# Designing a nanobody against a sea star SUMO

The surface this nanobody covers is a stretch of loops and a short helix on the small ubiquitin-related modifier (SUMO) of a sea star (Asteroidea). It is mostly polar, with several acidic side chains. Every structure here is predicted, and every statement about binding is inferred from those predictions, with nothing measured.

Target sequence: MSDQVGQENKPGTNEGENAKGATSTGTDSIKIKVRDEMGTEVLFKVKMSTQMRKIKEKYCEKASKNVSNIRFLFDGETISDDTTPKELQMEAEDIIEVVSSQTGGRHTPRY

Starting nanobody: EVQLVESGGGVVQPGGSLRLSCVASRIVSSITSKAWYRQTPGNQRDWLATINRYGKTSYADSVKGRFTVSRDNAKNTVYLQMNSLRPEDTALYYCRDLASGYWGQGTLVTVSS

Backbone model:
């Protein structure tokens, strides 16, 4: 039981990635962006049912970051691991922002 | 500690209406996205509706047109207005804060045929 996260260069659904409102068919995938504080973006193609935990894990692997040191935000809200793009009303080209969870860095030499 | 408390469940006849409430405690942000789900025995929780911080709503096809989600941020409360209830709407109804992932304990709705 694994969710698809990351590259689906060719969507495996009959609906594809045709438009905003990809949530209308339930199995559609959308391309979303994860952007860090420096403005660097990583593109993900995800199913509307993919749990955010998977997206966070894949981002941290690609960006060589520790998930415990950062927060993922959508529309300024922290994103829980067990939510999905469908539940969050995400659309293609939406942006998840990554910020330091310890911005201002209380002294913690190895997190 | 209790983070979300649903209320308003009960027994109604088909065609009836109920309004559910979900009160968020102080450890759950009053403005973050909230969602309603329901669950029947032996099944997963089904998503029903979301209301985001801007008041934008979305609904599962099974309830669109019959259920309305709304919020009153000053009272830390979200509502689910359920109209034209059917026996298949019988379930335990949960609210959830999508930012923290916290769930309430659920409130039972029974639509007797």
């Amino acid at each position: 039981m694994s969710d698809q996260v990351g590259q689906e260069n060719k969507p495996g659904t009959n609906e594809g990635e045709n438009a905003k409102g990809a949530t209308s068919t339930g199995t559609d995938s959308i391309k979303i962006k994860v952007r860090d504080e420096m403005g660097t973006e990583v593109l993900f193609k995800v199913k509307m049912s993919t749990q955010m935990r998977k997206i966070k894990e894949k981002y941290c692997e690609k960006a060589s970051k520790n998930v415990s040191n950062i927060r993922f935000l959508f529309d300024g809200e922290t994103i829980s691991d067990d939510t999905t793009p469908k539940e969050l009303q995400m659309e293609a080209e939406d942006i998840i922002e990554v910020v330091s969870s310890q911005t201002g860095g209380r002294h913690t030499p190895r997190y | 500690e209790v983070q979300l408390v649903e209320s308003g469940g009960g027994v109604v006849q088909p065609g009836g209406s109920l309004r559910l409430s979900c009160v968020a405690s102080r450890i759950v942000s009053s403005i973050t996205s909230k969602a309603w789900y329901r669950q029947t025995p032996g099944n997963q929780r089904d998503w029903l509706a979301t209301i985001n911080r801007y008041g934008k709503t979305s609904y599962a096809d099974s309830v669109k047109g019959r259920f309305t989600v709304s919020r009153d941020n000053a009272k830390n409360t979200v509502y689910l207005q359920m109209n034209s209830l059917r026996p298949e709407d019988t379930a335990l109804y949960y609210c959830r804060d999508l930012a923290s992932g916290y769930w309430g304990q659920g409130t039972l709705v029974t639509v007797s045929s």

Residues are numbered sequentially along each chain, without an antibody numbering scheme. Those named here from 74 to 91 belong to the target, and all others to the binder.

At the start, the binder's first two recognition loops, CDR1 and CDR2, meet the target's loop residue Glu77, and CDR2 also reaches Gln89 and Glu91. The third loop, CDR3, lies by Ser80 and joins the framework residues Tyr37 and Trp47 around the target's helical Glu87. Each round modifies the current lead, the best design so far.

Round 1. Aspartate goes in place of Gly101, a CDR3 residue that only grazes the target's Ser80. Once this substitution is made, the predicted interaction is greatly strengthened, and the variant becomes the current lead. Asp101 rests against Ser80 and hydrogen bonds to it. Glycine has no side chain to offer a hydroxyl, and the new bond apparently outweighs any repulsion from the target's nearby Asp82.

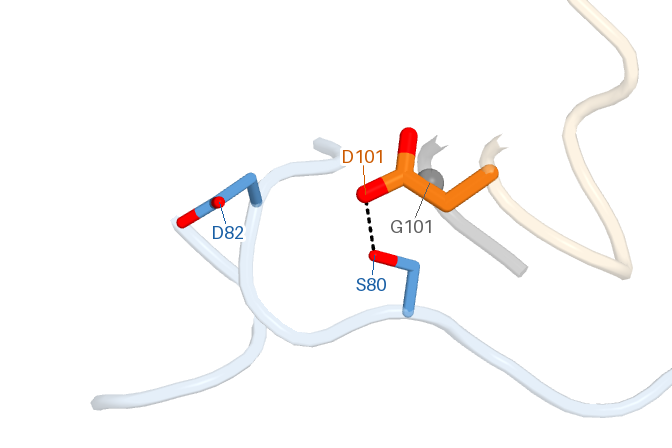
Aspartate in place of Gly101 beside the target's Ser80 and Asp82, with the old residue gray, the new one orange and target residues blue. Each close-up shows one of several predicted models, with close polar atoms joined by dashes; only those that persist from model to model count as bonds in the text.

Round 2. Asparagine goes in place of Lys56 in CDR2, which forms a salt bridge with the target's Glu91 and a backbone hydrogen bond to Gln89. The computed call is much weaker binding than the current lead. Asn56 keeps the backbone bond, but a short, neutral amide cannot form the salt bridge. That loss is the likely cause, along with Asp101 losing its bond to Ser80.

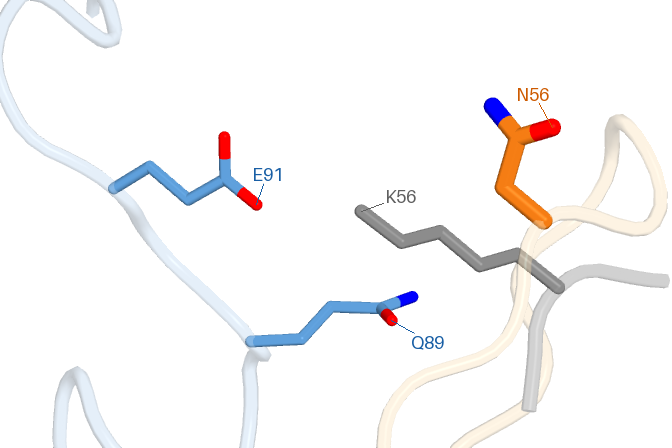
Asparagine in place of Lys56, with the target's Gln89 and Glu91.

Round 3. Asparagine goes in place of Ser33 in CDR1, which hydrogen bonds to the target's Glu77 through backbone and side chain. This variant's predicted affinity sinks far below the current lead's. No reliable binding arrangement emerges, so there are no new contacts to read. Possibly the larger amide does not fit where the hydroxyl meets Glu77.

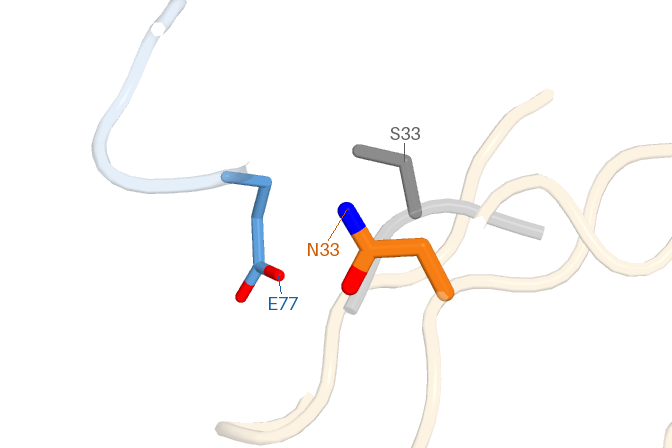
Asparagine in place of Ser33, with the target's Glu77.

Round 4. Glycine goes in place of Ser58 in CDR2, which lies against the target's Gln89 and hydrogen bonds to it. If this substitution were made, binding would be expected to improve, so it is carried forward. Gly58 bonds to Gln89 through its backbone, Thr50 and Asn52 give up their bonds to that residue, and Tyr54 settles against the target's Asp75. Glycine may let the loop seat more comfortably, though the contacts alone do not explain the gain.

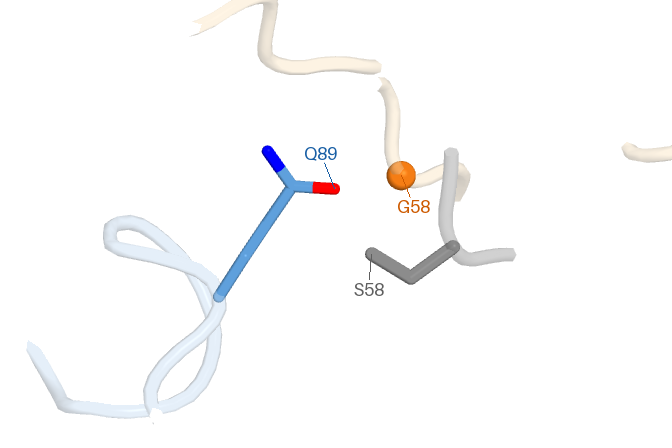
Glycine in place of Ser58, with the target's Gln89.

Round 5. Proline goes in place of Ala99 in CDR3, which lightly brushes the target's Glu77 and Thr78. The upshot for this variant is that it is predicted to bind far worse. Pro99 presses on Glu77 and Ile79 and makes a backbone bond with Ser80, but the binder moves, breaking Ser33's hydrogen bonds to Glu77 and Arg53's packing there. The new contacts seem to displace more valuable ones.

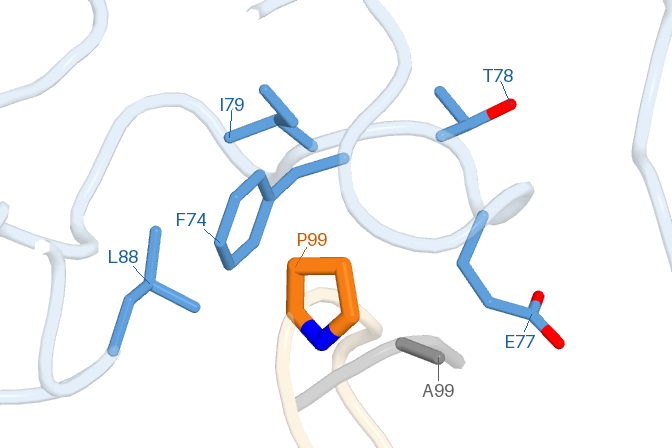
Proline in place of Ala99 near the target's Glu77, Thr78 and Ile79, with the old binder laid onto the new pose.

Round 6. Isoleucine goes in place of Val28, a CDR1 residue with no lasting contact with the target. Once it is in, the modelled interaction is about the same, and the current lead stays. Ile28 also sits clear of the target, which probably explains why the extra carbon matters so little.

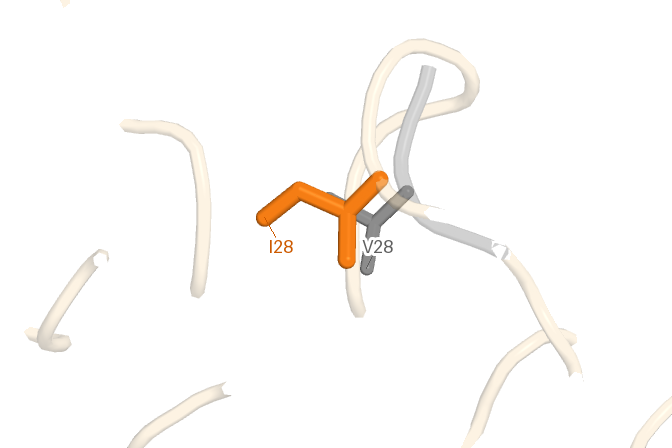
Isoleucine in place of Val28, with no target residue near enough to show.

Round 7. Three substitutions come together: serine in place of Thr32, threonine in place of Ser33 and proline in place of Ala99. Thr32 leans on the target's Glu77, Ser33 hydrogen bonds to it, and Ala99 skims it and Thr78. The computed call is weaker binding than the current lead. The binder shifts, with Pro99 against Glu77, Ser32 hardly reaching it and Thr33 disengaged, while Arg96 loses its salt bridge to the target's Glu87. The resemblance to round 5 casts suspicion on proline, but the effects cannot be separated here.

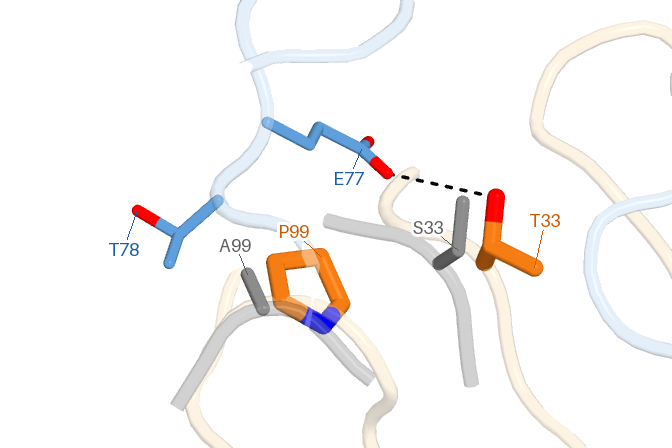
Proline in place of Ala99 and threonine in place of Ser33, with the target's Glu77 and Thr78.

Round 8. Leucine goes in place of Ala99, whose contact with the target's Glu77 and Thr78 is slight. Predicted affinity falls far below that of the current lead. Leu99 lies firmly against both residues, while Asp101 no longer packs against Ser80. A bulky hydrophobic group probably gains little on this polar patch and disturbs its neighbor in CDR3.

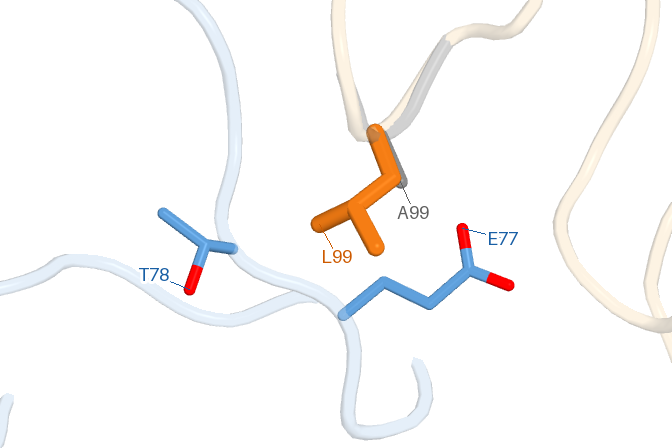
Leucine in place of Ala99 by the target's Glu77 and Thr78, with the old binder laid onto the new pose.

Round 9. Isoleucine goes in place of Arg96, the CDR3 residue that forms a salt bridge with the target's Glu87. If this change were made, binding would be expected to suffer severely. The variant cannot be placed on the target with confidence. A reasonable inference is that this acidic site needs arginine's charge and reach, and isoleucine has neither.

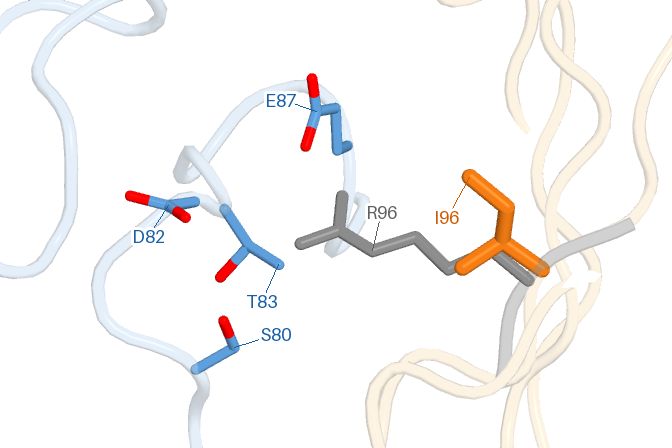
Isoleucine in place of Arg96, with the target's Ser80, Asp82, Thr83 and Glu87.

Round 10. This round puts threonine in place of Ser33, lysine in place of Tyr54 and methionine in place of Leu98. Ser33 bonds to the target's Glu77, Tyr54 in CDR2 rests on Asp75, and Leu98 in CDR3 now only brushes several residues, including Leu88. The upshot is better predicted binding, and all three enter the current lead. Thr33 keeps the bonds to Glu77, Lys54 has no stable partner, and Met98 nestles against Leu88. Arg96 gains hydrogen bonds to Ser80 and the backbone of Asp82. Flexible methionine may fit better and lysine may suit the acidic surroundings, but no single substitution can be credited.

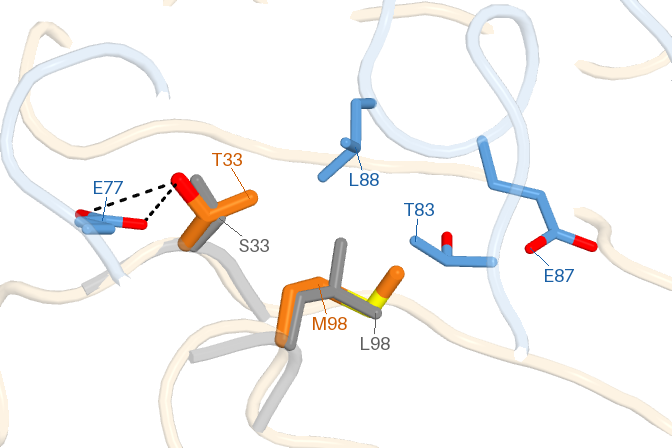
Methionine in place of Leu98 and threonine in place of Ser33, with the target's Glu77, Thr83, Glu87 and Leu88.

Round 11. Methionine goes in place of Asp101, which touches the target's Ser80 and hydrogen bonds to it. Once this is done, the predicted interaction is badly undermined. Met101 scarcely reaches Ser80, the binder moves, and Arg96 loses its links to Ser80, Asp82 and Glu87. Aspartate may therefore help position Arg96 as well as making its own bond.

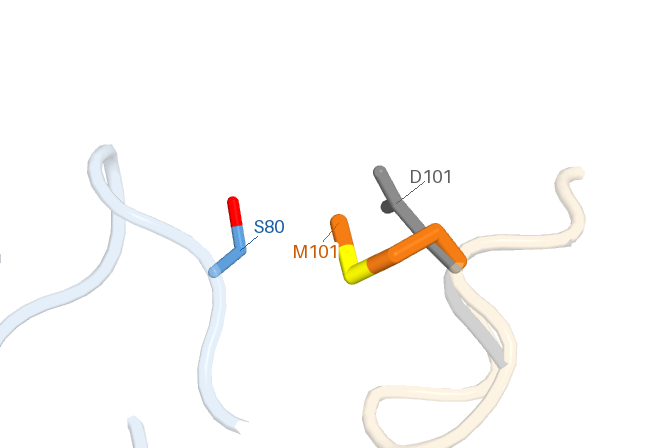
Methionine in place of Asp101 by the target's Ser80, with the old binder laid onto the new pose.

Round 12. The substitutions are isoleucine in place of Thr32, lysine in place of Arg53 and leucine in place of Asp101. Thr32 and CDR2's Arg53 lie against the target's Glu77, the arginine forming a salt bridge, while Asp101 bonds to Ser80. The computed call is much weaker binding. Ile32 only grazes Glu77, Lys53 trades the salt bridge for a bond to the backbone of Asp75, and Leu101 loses the Ser80 bond. Arg96 switches its salt bridge from Glu87 to Asp82. Any of these changes could contribute.

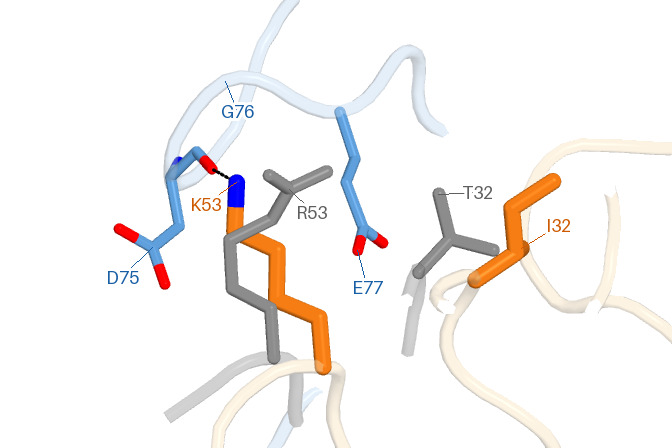
Lysine in place of Arg53 and isoleucine in place of Thr32, with the target's Asp75, Gly76 and Glu77.

Round 13. Glutamate goes in place of Asp101, the hydrogen bond partner of the target's Ser80. The variant's predicted affinity drops below the current lead's. Glu101 keeps the Ser80 contacts but sits near the like charge of Asp82, and Arg96 again leaves Glu87 for Asp82. Keeping the acid probably softens the loss compared with methionine, while the extra length may unsettle the network around Arg96.

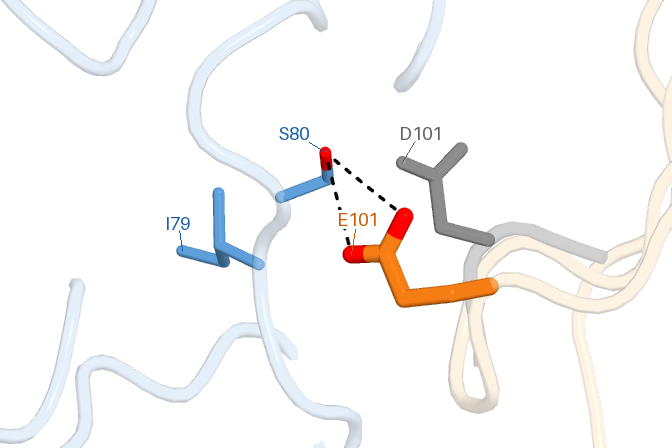
Glutamate in place of Asp101, with the target's Ile79 and Ser80.

Round 14. Leucine goes in place of Ile31, a CDR1 residue in glancing contact with the target's Glu77. If this swap were made, binding would be expected to stay about level, and the current lead is kept. Leu31 is just as marginal, so the difference in branching probably has little to act on.

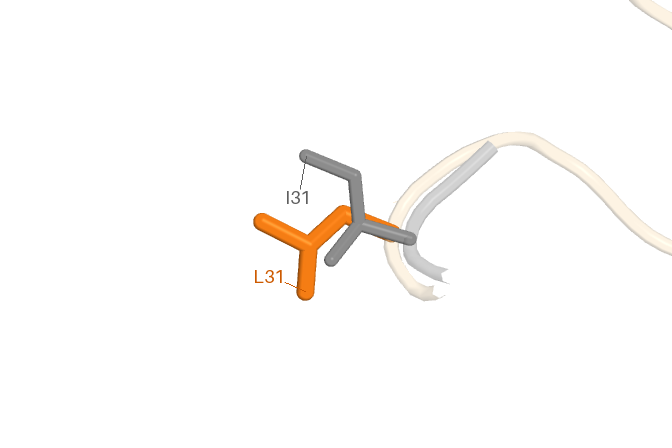
Leucine in place of Ile31, with no target residue near enough to show.

Round 15. Tyrosine goes in place of Ala99, which in the current lead sits against the target's Glu77. The upshot is far worse predicted binding. Tyr99 also lies on Glu77, Thr50 gains contact with Glu87, and Arg96 loses its bond to the backbone of Asp82. These modest changes do not fully explain the drop, but the results with proline, leucine and tyrosine together suggest that position 99 has little room.

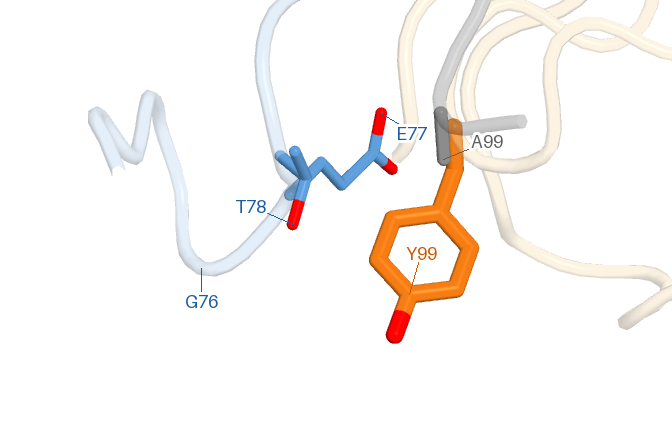
Tyrosine in place of Ala99, with the target's Gly76, Glu77 and Thr78.

Round 16. This round puts valine in place of Thr32, asparagine in place of Thr50 and lysine in place of Arg53. Thr32 touches the target's Glu77, Arg53 pairs with its charge, and Thr50 in CDR2 hydrogen bonds to the backbone of Glu87. Once all three are made, the modelled interaction is greatly weakened. No trustworthy complex emerges, so the cause is unresolved. Lysine at 53 also appears in round 12, but is never tested alone.

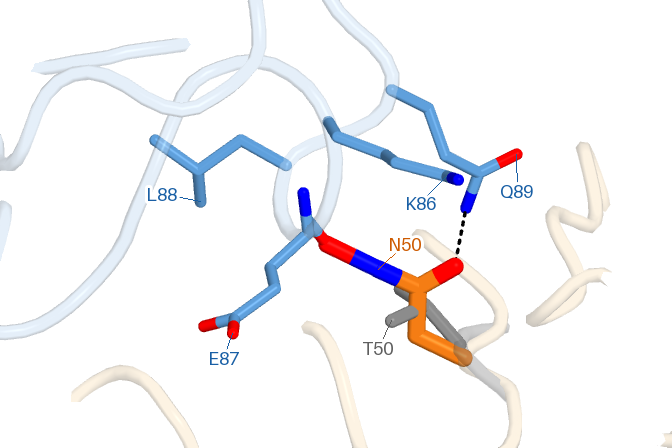
Asparagine in place of Thr50, with the target's Lys86, Glu87, Leu88 and Gln89.

Round 17. The substitutions are methionine in place of Thr50, serine in place of Asn52 and tyrosine in place of Asp101. Thr50 bonds to the backbone of the target's Glu87, Asn52 in CDR2 skims Asp75, and Asp101 bonds to Ser80. The computed call is much weaker binding than the current lead. The binder shifts, Met50 lies against Leu88 and Gln89, Ser52 has no regular partner, and Tyr101 rests on Ser80. Arg96 again exchanges Glu87 for Asp82. The added bulk probably fails to repay the lost hydrogen bonds, though the blame cannot be divided.

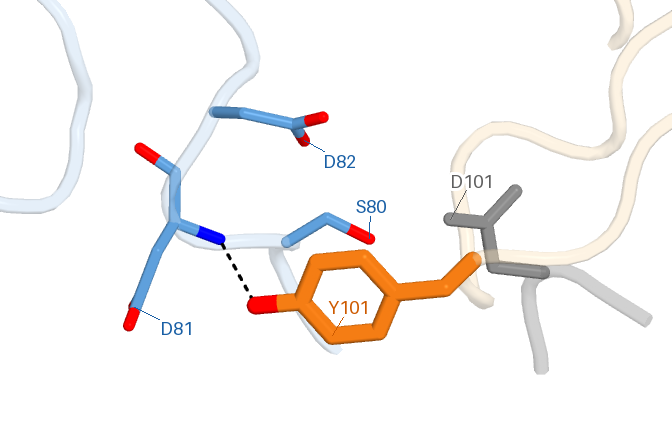
Tyrosine in place of Asp101, with the target's Ser80, Asp81 and Asp82.

The best design overall is the lead from round 10, with a confidently modelled interface and far better predicted binding than the start. It carries threonine in place of Ser33, lysine in place of Tyr54, glycine in place of Ser58, methionine in place of Leu98 and aspartate in place of Gly101.

Final nanobody: EVQLVESGGGVVQPGGSLRLSCVASRIVSSITTKAWYRQTPGNQRDWLATINRKGKTGYADSVKGRFTVSRDNAKNTVYLQMNSLRPEDTALYYCRDMASDYWGQGTLVTVSS

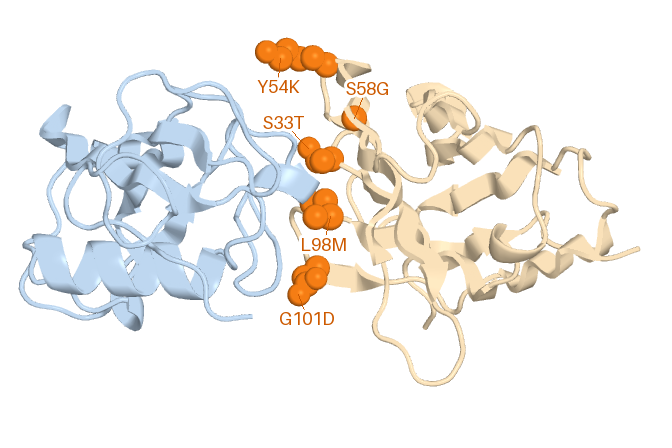
The whole final complex, with the target pale blue, the binder pale orange and the side chains that differ from the start as orange spheres.

The predictions favor a binder that meets this target's acids with long, positive side chains: Arg53 at Glu77, Lys56 at Glu91 and Arg96 at Glu87. They also favor a small hydroxyl residue at position 33, serine or threonine, to bond with Glu77, and aspartate at 101 to bond with Ser80, where even glutamate does less well. Tyr37, Trp47 and Thr50 hold the target's helix and Met98 covers Leu88, although none is tested alone. Glycine is preferred to serine at 58, and conservative swaps at 28 and 31 make little difference.

The predictions argue against removing the positive charge at 56 or 96, placing asparagine at 33, putting a hydrophobic residue at 101, or replacing the small Ala99 with proline or a bulky side chain. On this surface, they disfavor added packing that comes at the cost of established hydrogen bonds and salt bridges.